# A nanobody against a bacterial YkoF domain protein

The starting design was a 121-residue nanobody (VHH) directed at a bacterial thiamin/hydroxymethyl pyrimidine-binding YkoF putative domain-containing protein. All structures and binding outcomes here were computed, and none came from an assay. Numbering runs sequentially along each chain and follows no antibody scheme.

Target sequence: MLITAQFSIYPLKVENYGDYVYDTVRIVKSFGLDVTVGPTSSVTYGDSELIFKAFNEVMRQFEGKVHFVFVITLSNACPKP

Starting design: QVQLVESGGGLVQAGGSLRLSCAASGFISSNDIMWWYRQAPGKEREWVAAIILRDGDSWYADSVKGRFTISRDNAKNTVYLQMNSLKPEDTAVYYCNVLTFARPRRDDSYWGQGTQVTVSA

Computed backbone of the complex, before any changes:
């Protein structure tokens, strides 16, 4: 189903915080999804199965490297960004 | 520094097949993601397909599903795009790219010359 996903990643106990934020956006884009980067969060729009696959890969890439909080808000009611 | 070289393009009749190659030189990791995109004259770039080098997990744009297959040969640091049942709408310059997670972070956004694919009716 088509959804809008707002997402933010918060790496814990690291000094290179911005590198993980940047990598998260790049991973989502590599799935063919457009990403609008905002000052505190990012937004993507597309098929929910593809979006969840992208978010799962973000978590896999950071597994064992950094602890994080990944905040995700999903809606099927938002207009295409 | 990673460099990418696309090859395998050419002129082919509709219904035909081509196999594109993307050879990487320099360090790449099994966690890296490689993908293809294309750009036809007068159109925006279109993402085509991607593959995770670690396990070969892959996904495709709807316009190419069932016709194109992405694969990798990690021993050769090469990714392939097998293009079957080609249509005139597939005419474009095809580029590959790599997303690397090496630290310290390196600039991994290299746009090579691409490889031209032309599909005649």
């Amino acid at each position: 189903m088509l959804i809008t996903a707002q997402f933010s990643i918060y790496p814990l106990k690291v000094e290179n915080y911005g590198d993980y934020v940047y990598d998260t956006v790049r991973i989502v884009k590599s799935f063919g999804l457009d990403v609008t980067v905002g000052p505190t969060s990012s937004v993507t729009y597309g098929d929910s199965e593809l979006i969840f696959k992208a978010f799962n890969e973000v978590m896999r890439q950071f597994e064992g490297k950094v602890h994080f909080v990944f905040v995700i808000t999903l809606s099927n009611a938002c207009p295409k960004p | 520094q990673v460099q990418l070289v696309e090859s395998g393009g050419g002129l082919v009749q509709a219904g035909g097949s081509l196999r594109l190659s993307c050879a990487a030189s320099g360090f790449i990791s099994s966690n890296d993601i490689m993908w293809w995109y294309r750009q036809a004259p007068g159109k925006e770039r279109e993402w085509v397909a991607a593959i995770i080098l670690r396990d070969g997990d892959s996904w495709y744009a709807d316009s190419v599903k069932g016709r194109f297959t992405i694969s990798r040969d990690n021993a050769k640091n090469t990714v392939y795009l097998q293009m079957n049942s080609l249509k005139p709408e597939d005419t474009a310059v095809y580029y590959c790219n790599v997303l690397t997670f090496a630290r310290p972070r390196r600039d991994d956004s290299y746009w090579g010359q691409g490889t031209q694919v032309t599909v005649s009716a």

The nanobody sat across a mostly helical surface. CDR3 lay along target D19 to I27 and reached Q61, while CDR1 touched target S30 and Q61. Framework W47 hydrogen-bonded to the backbone of target S30 and rested on F31 and G32. CDR2 covered target F31 and L50 and formed salt bridges with K53, E57 and R60. Every swap below is in the binder.

## CDR2 beside target F31, L50 and K53

Trial 1 made W59Y, where the tryptophan had rested on target F31, L50 and K53. Our model suggested that the swap greatly enhanced recognition of the target, and it became the best design so far. Tyrosine kept the same neighbours. Binder T100 gained a backbone hydrogen bond to target R26 and binder R103 a salt bridge to target D19, while binder D57 lost its bridge to target K53. The smaller ring may have let the nanobody seat better.

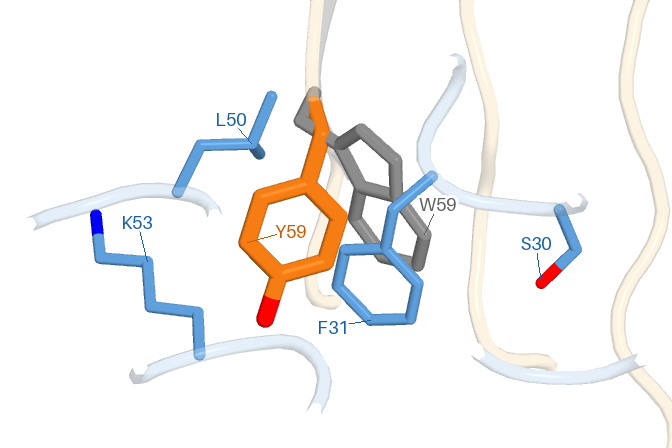
W59Y beside target S30, F31, L50 and K53, with the old side chain gray, the new one orange and target residues blue. The close-ups each come from a single predicted structure, whose polar contacts are dashed; some don't hold up in repeat predictions, and the text doesn't count them.

Trial 2 made Y59D, replacing the ring that covered target F31, L50 and K53. Predicted affinity decreased sharply, and the tyrosine stayed. The variant could not be placed reliably on the target. Aspartate might seem a partner for target K53, but a short, charged side chain probably cannot cover the hydrophobic surface beside it.

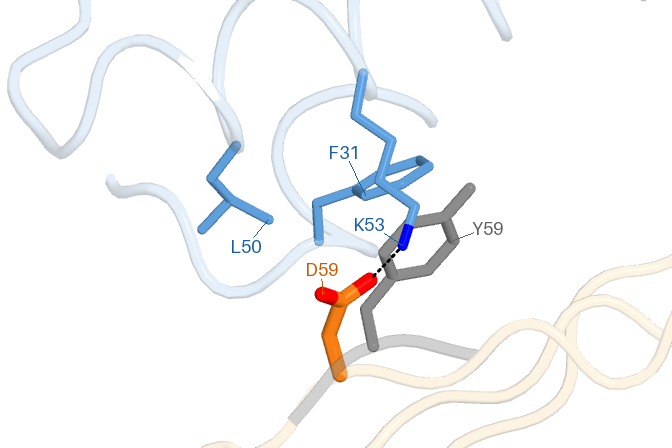
Y59D with target F31, L50 and K53.

## CDR1, CDR2 and CDR3 along the target helices

Trial 3 made W35V/P104L. The tryptophan had lain against target S30, and the proline had no consistent partner. Judged against the best design so far, the pair conferred improved predicted binding, and both swaps were carried forward. Valine still met target S30 and leucine grazed target D19, while binder R105 let go of target D19 and Y22. Less bulk or a freer CDR3 may have helped, but neither swap was tested alone.

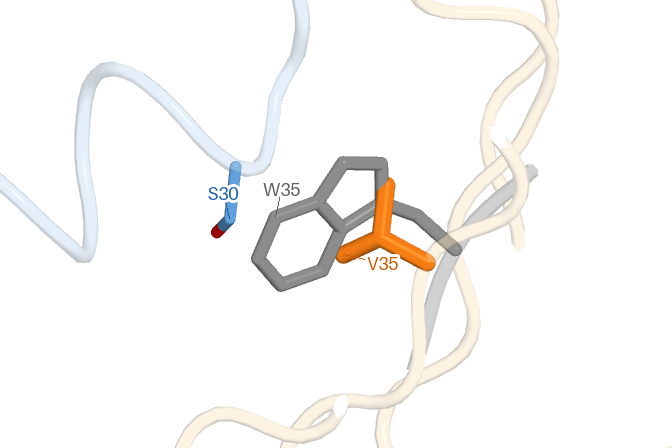
W35V beside target S30.

Trial 4 made Y59W/R106Y. The tyrosine had covered target F31, L50 and K53, and the arginine now bridged to target D19 and leaned on Y22. The variant was predicted to be the weaker binder and was set aside. W59 met only target F31 and L50, and Y106 lay on target R26. Trial 1 had already favored tyrosine at 59, so the cost of losing the salt bridge remained uncertain.

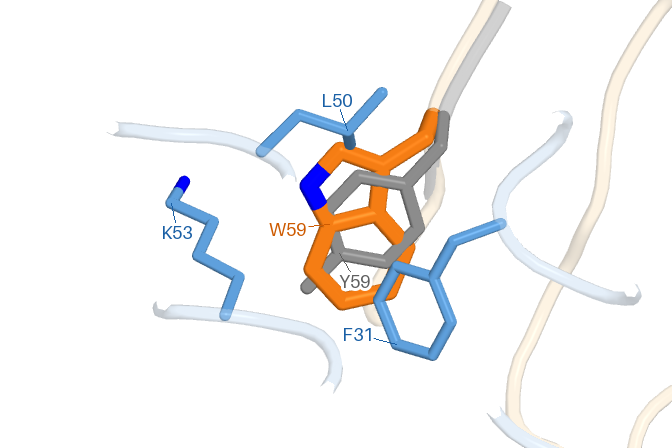
Y59W with target F31, L50 and K53.

Trial 5 made D108N, at an aspartate that only brushed target R26. Our model suggested that recognition was essentially unaffected, and aspartate was retained. Asparagine hydrogen-bonded to target D23. One marginal polar contact had apparently been traded for another.

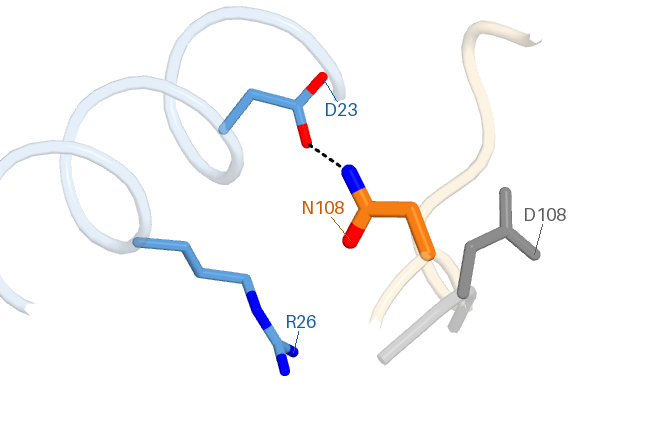
D108N near target D23 and R26.

Trial 6 made I33V/L104W. The isoleucine had lightly touched target I27, S30, E57 and Q61, and the leucine had grazed target D19. Computed affinity fell steeply, and neither swap was kept. Valine only skimmed target S30 and tryptophan found no lasting partner, although binder L99 gained contact with target I27. Lost reach at 33 or awkward bulk at 104 could each have been responsible.

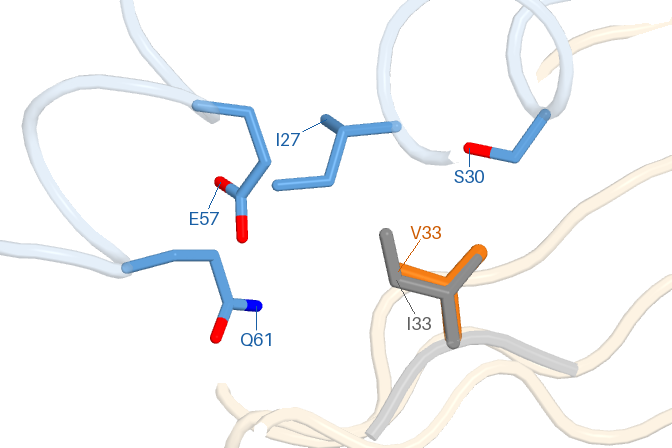
I33V among target I27, S30, E57 and Q61.

## The charged patch at target E57 and R60, and the surface near R26

Trial 7 made R54Y. The arginine had formed a salt bridge with target E57 while sitting near the like charge of target R60. Against the best design so far, the swap conferred diminished predicted binding and was dropped. Tyrosine lay against target R60, which also gained a hydrogen bond with binder N31. The bridge was probably worth more than relief from the repulsion.

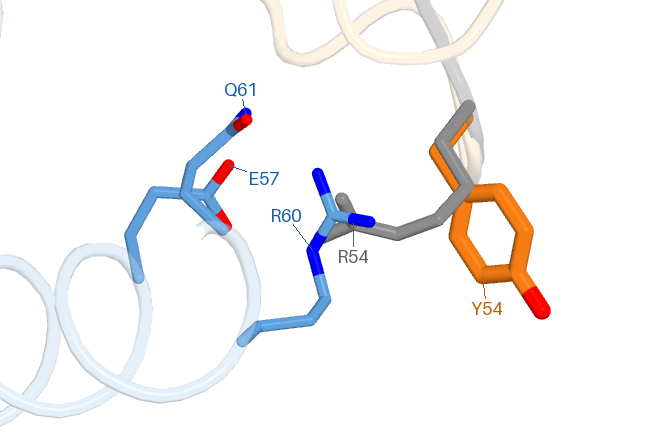
R54Y near target E57, R60 and Q61.

Trial 8 made L99V, where the leucine had rested on target R26. The variant was modelled as neither stronger nor weaker, so leucine remained. Valine also reached target R26, suggesting that the shorter side chain sufficed in this arrangement.

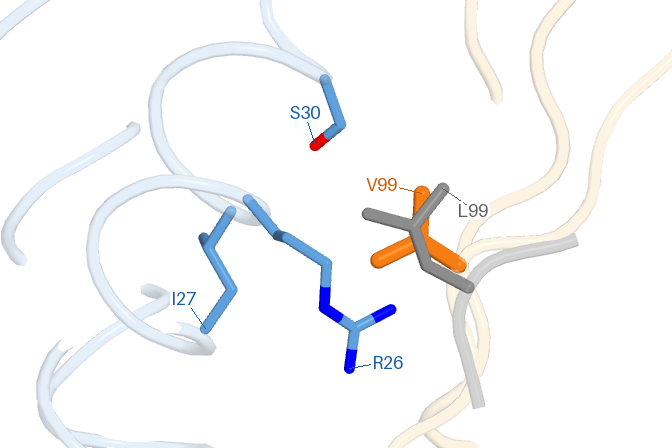
L99V beside target R26, I27 and S30.

Trial 9 made L53S/Y59W. The leucine had no regular contact, while the tyrosine covered target F31, L50 and K53. Our model suggested that the pair hindered recognition, and it was not adopted. Serine stayed clear of the target, tryptophan kept the tyrosine's partners, and binder N31 settled against target Q61. The contacts did not explain the decline, though it agreed with the earlier preference for tyrosine.

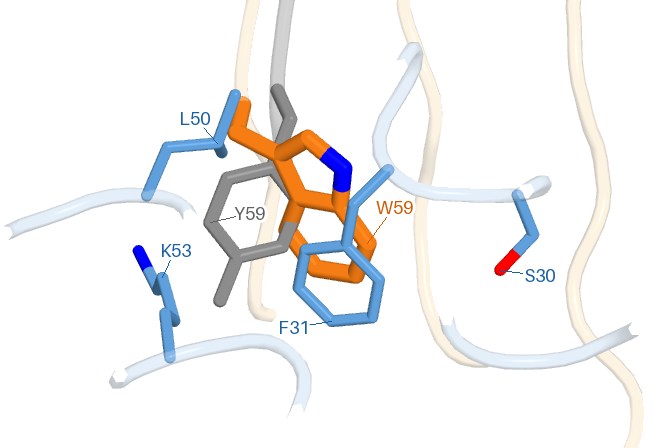
Y59W with target S30, F31, L50 and K53.

## The three loops and target D19 to S30

Trial 10 made I28L/R105G, at positions that had no persistent contact with the target. Predicted affinity increased, and this became the best design so far. L28 remained out of contact, but the G105 backbone hydrogen-bonded to target D23. Binder N31 packed against target Q61, binder I52 reached target F31, and binder D57 bridged to target R60. Glycine's flexibility may have let CDR3 settle closer, though its share could not be separated from that of I28L.

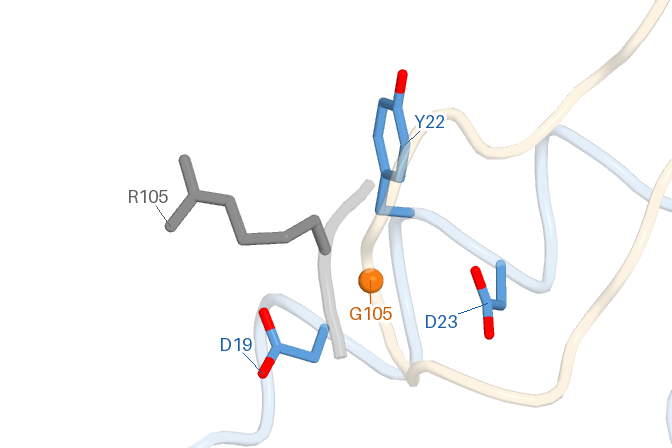
R105G near target D19, Y22 and D23, with the old binder laid onto the new pose.

Trial 11 made L99V in this new background, where the leucine lay against both target R26 and S30. Compared with the best design so far, the swap conferred diminished predicted binding, and leucine stayed. Valine only skimmed those residues. Binder I52 left target F31, and binder D108 lost a backbone hydrogen bond to target R26. Unlike in trial 8, the pose now seemed to need leucine's length.

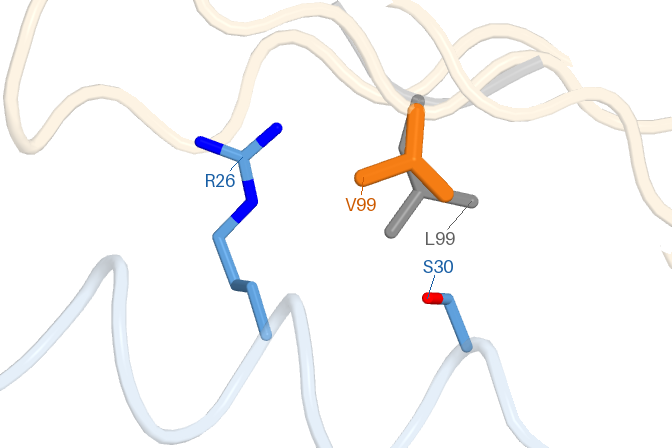
L99V beside target R26 and S30.

Trial 12 made I52Q/L104A. The isoleucine had packed against target F31 and E57, and the leucine now sat on target D19 and Y20. The variant was predicted to be a much weaker binder and was discarded. Glutamine hydrogen-bonded to target E57 but left F31, while alanine kept the leucine's neighbours. Binder F101 and R106 gained contacts with target K65 and Y22, respectively, but those with target S30, R60 and Q61 thinned. Reduced hydrophobic cover at either position was a plausible cause.

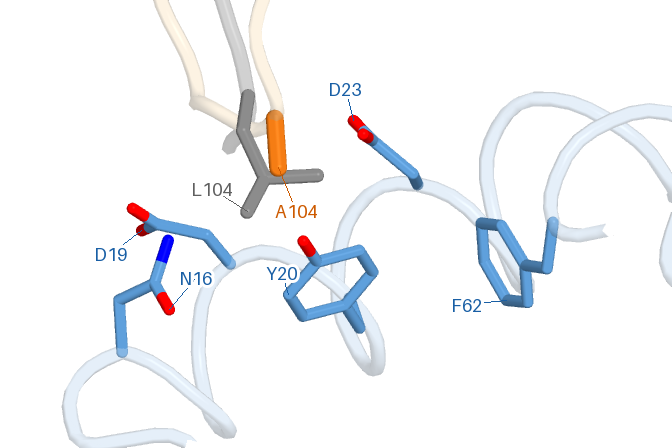
L104A among target N16, D19, Y20, D23 and F62.

Trial 13 made T100D/R103N. The threonine backbone had hydrogen-bonded to target R26, and the arginine had brushed target D23. Our model suggested that the pair hindered recognition, and both were reverted. Aspartate hardly met target R26 despite its opposite charge, and asparagine had no stable partner. Binder D108 also lost its backbone bond to target R26, and CDR2 loosened at target F31 and R60. The loop may have been displaced.

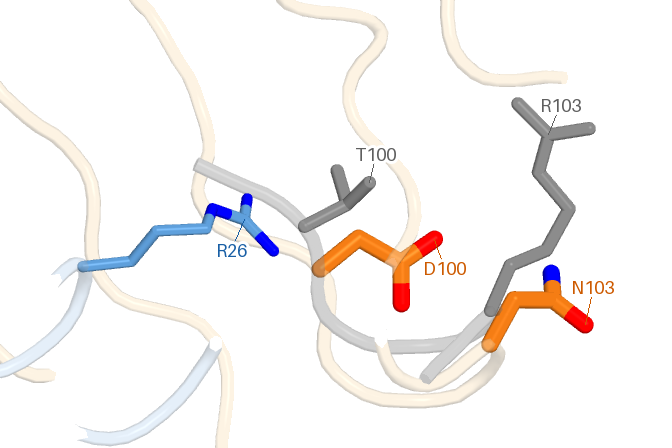
T100D/R103N with target R26.

## CDR2 and CDR3 around target R26, R60 and Q61

Trial 14 made D55S/F101N. The aspartate had bridged to target R60, and the phenylalanine had nestled among target D23, R26, I27 and Q61. Computed affinity dropped sharply, and the best design so far stood. Serine lost contact, and asparagine only grazed target Q61 and K65. Binder N31, I52 and L99 also lost packing. Removing a salt bridge and a well-surrounded ring together probably explained the drop, in unknown proportions.

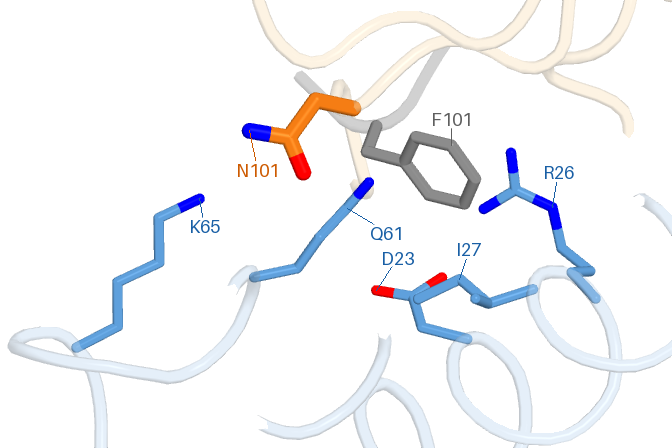
F101N among target D23, R26, I27, Q61 and K65.

Trial 15 made L99H/D108Y. The leucine had rested on target R26 and S30, and the aspartate backbone had hydrogen-bonded to target R26. Judged against the best design so far, the pair conferred diminished predicted binding and was not kept. Histidine packed and hydrogen-bonded with target R26 but left S30, and tyrosine made no sustained contact. Binder G105 gained a backbone bond to target D19, while binder T100 lost its bond to target R26 and CDR2 loosened at target F31 and R60. The new bonds apparently did not repay these losses.

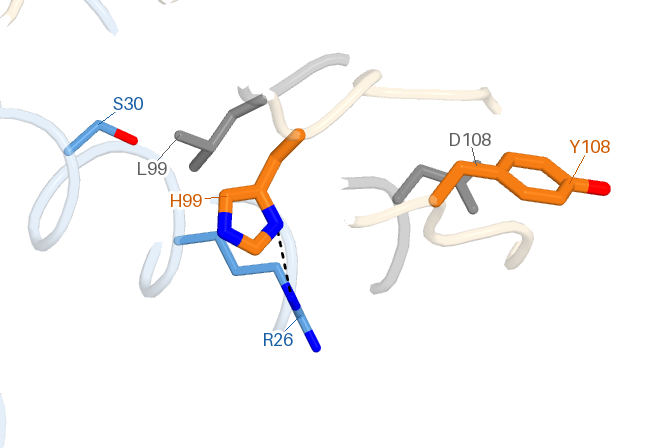
L99H/D108Y near target R26 and S30.

Trial 16 made F101W/L104N. The phenylalanine had sat among target D23, R26, I27 and Q61, and the leucine on target D19 and Y20. The variant was modelled as a far weaker binder and was set aside. Tryptophan kept target D23 and Q61 but exchanged R26 and I27 for F62, and asparagine scarcely reached target D19. Binder V35 met target S30, but binder G105 lost its bond to target D23, and CDR2 again loosened. An oversized ring, a polar residue at 104, or both may have unseated CDR3.

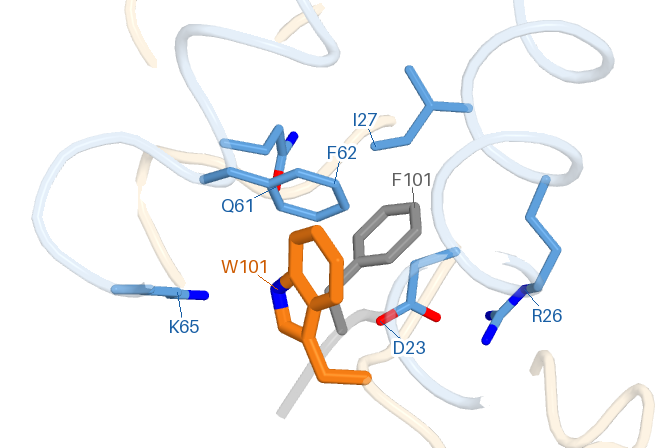
F101W among target D23, R26, I27, Q61, F62 and K65.

Trial 17 made T100S, where the threonine backbone had hydrogen-bonded to target R26. Our model suggested little effect on recognition, and threonine was retained. Serine preserved the bond, although binder L99 came off target R26. A main-chain interaction plausibly has little need of threonine's methyl group.

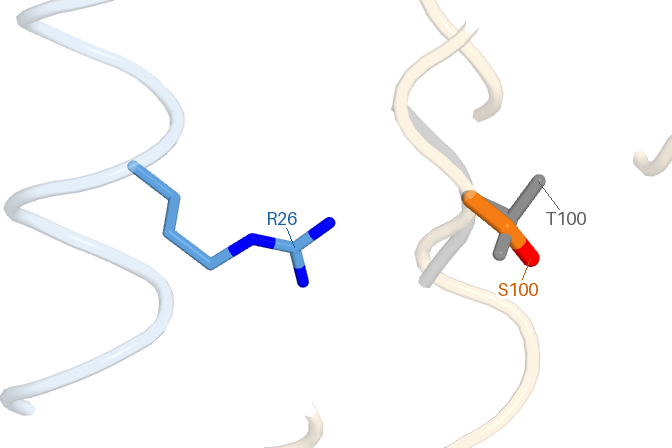
T100S beside target R26.

## What this target wants from a binder

The best design overall came from trial 10 and carried I28L/W35V/W59Y/P104L/R105G. It was predicted to bind far better than the start, with a confidently modelled interface.

Final design: QVQLVESGGGLVQAGGSLRLSCAASGFLSSNDIMVWYRQAPGKEREWVAAIILRDGDSYYADSVKGRFTISRDNAKNTVYLQMNSLKPEDTAVYYCNVLTFARLGRDDSYWGQGTQVTVSA

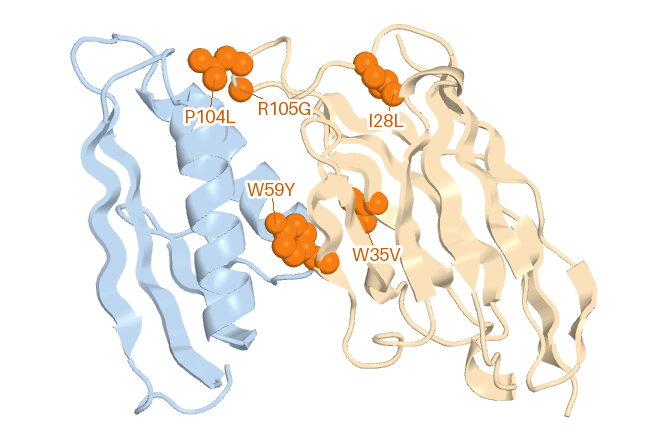
The whole final complex, with the target pale blue, the binder pale orange and side chains that differ from the start as orange spheres.

The predictions favored an aromatic ring at binder 59 over target F31, L50 and K53, with tyrosine well ahead of tryptophan. Binder W47, never varied, and I52 also covered target F31. In CDR3, leucine at 99 suited target R26 and S30 once it reached both. Phenylalanine at 101 against target I27 and Q61, leucine at 104 against target D19 and Y20, and isoleucine at 33 also appeared favored, although these positions and 52 changed only in paired swaps.

Among polar contacts, the predictions favored binder R54 opposite target E57, with binder D55 and D57 facing target R60. CDR3 held target D23 through the backbone of G105, and target R26 through the backbones of T100, R106 and D108. Threonine and serine served about equally at 100.

The models argued against aspartate at 59 and, less directly, against bulkier rings at 101 or 104 and polar replacements for packed hydrophobic residues. A new hydrogen bond or a nearby opposite charge was not in itself enough to improve predicted binding.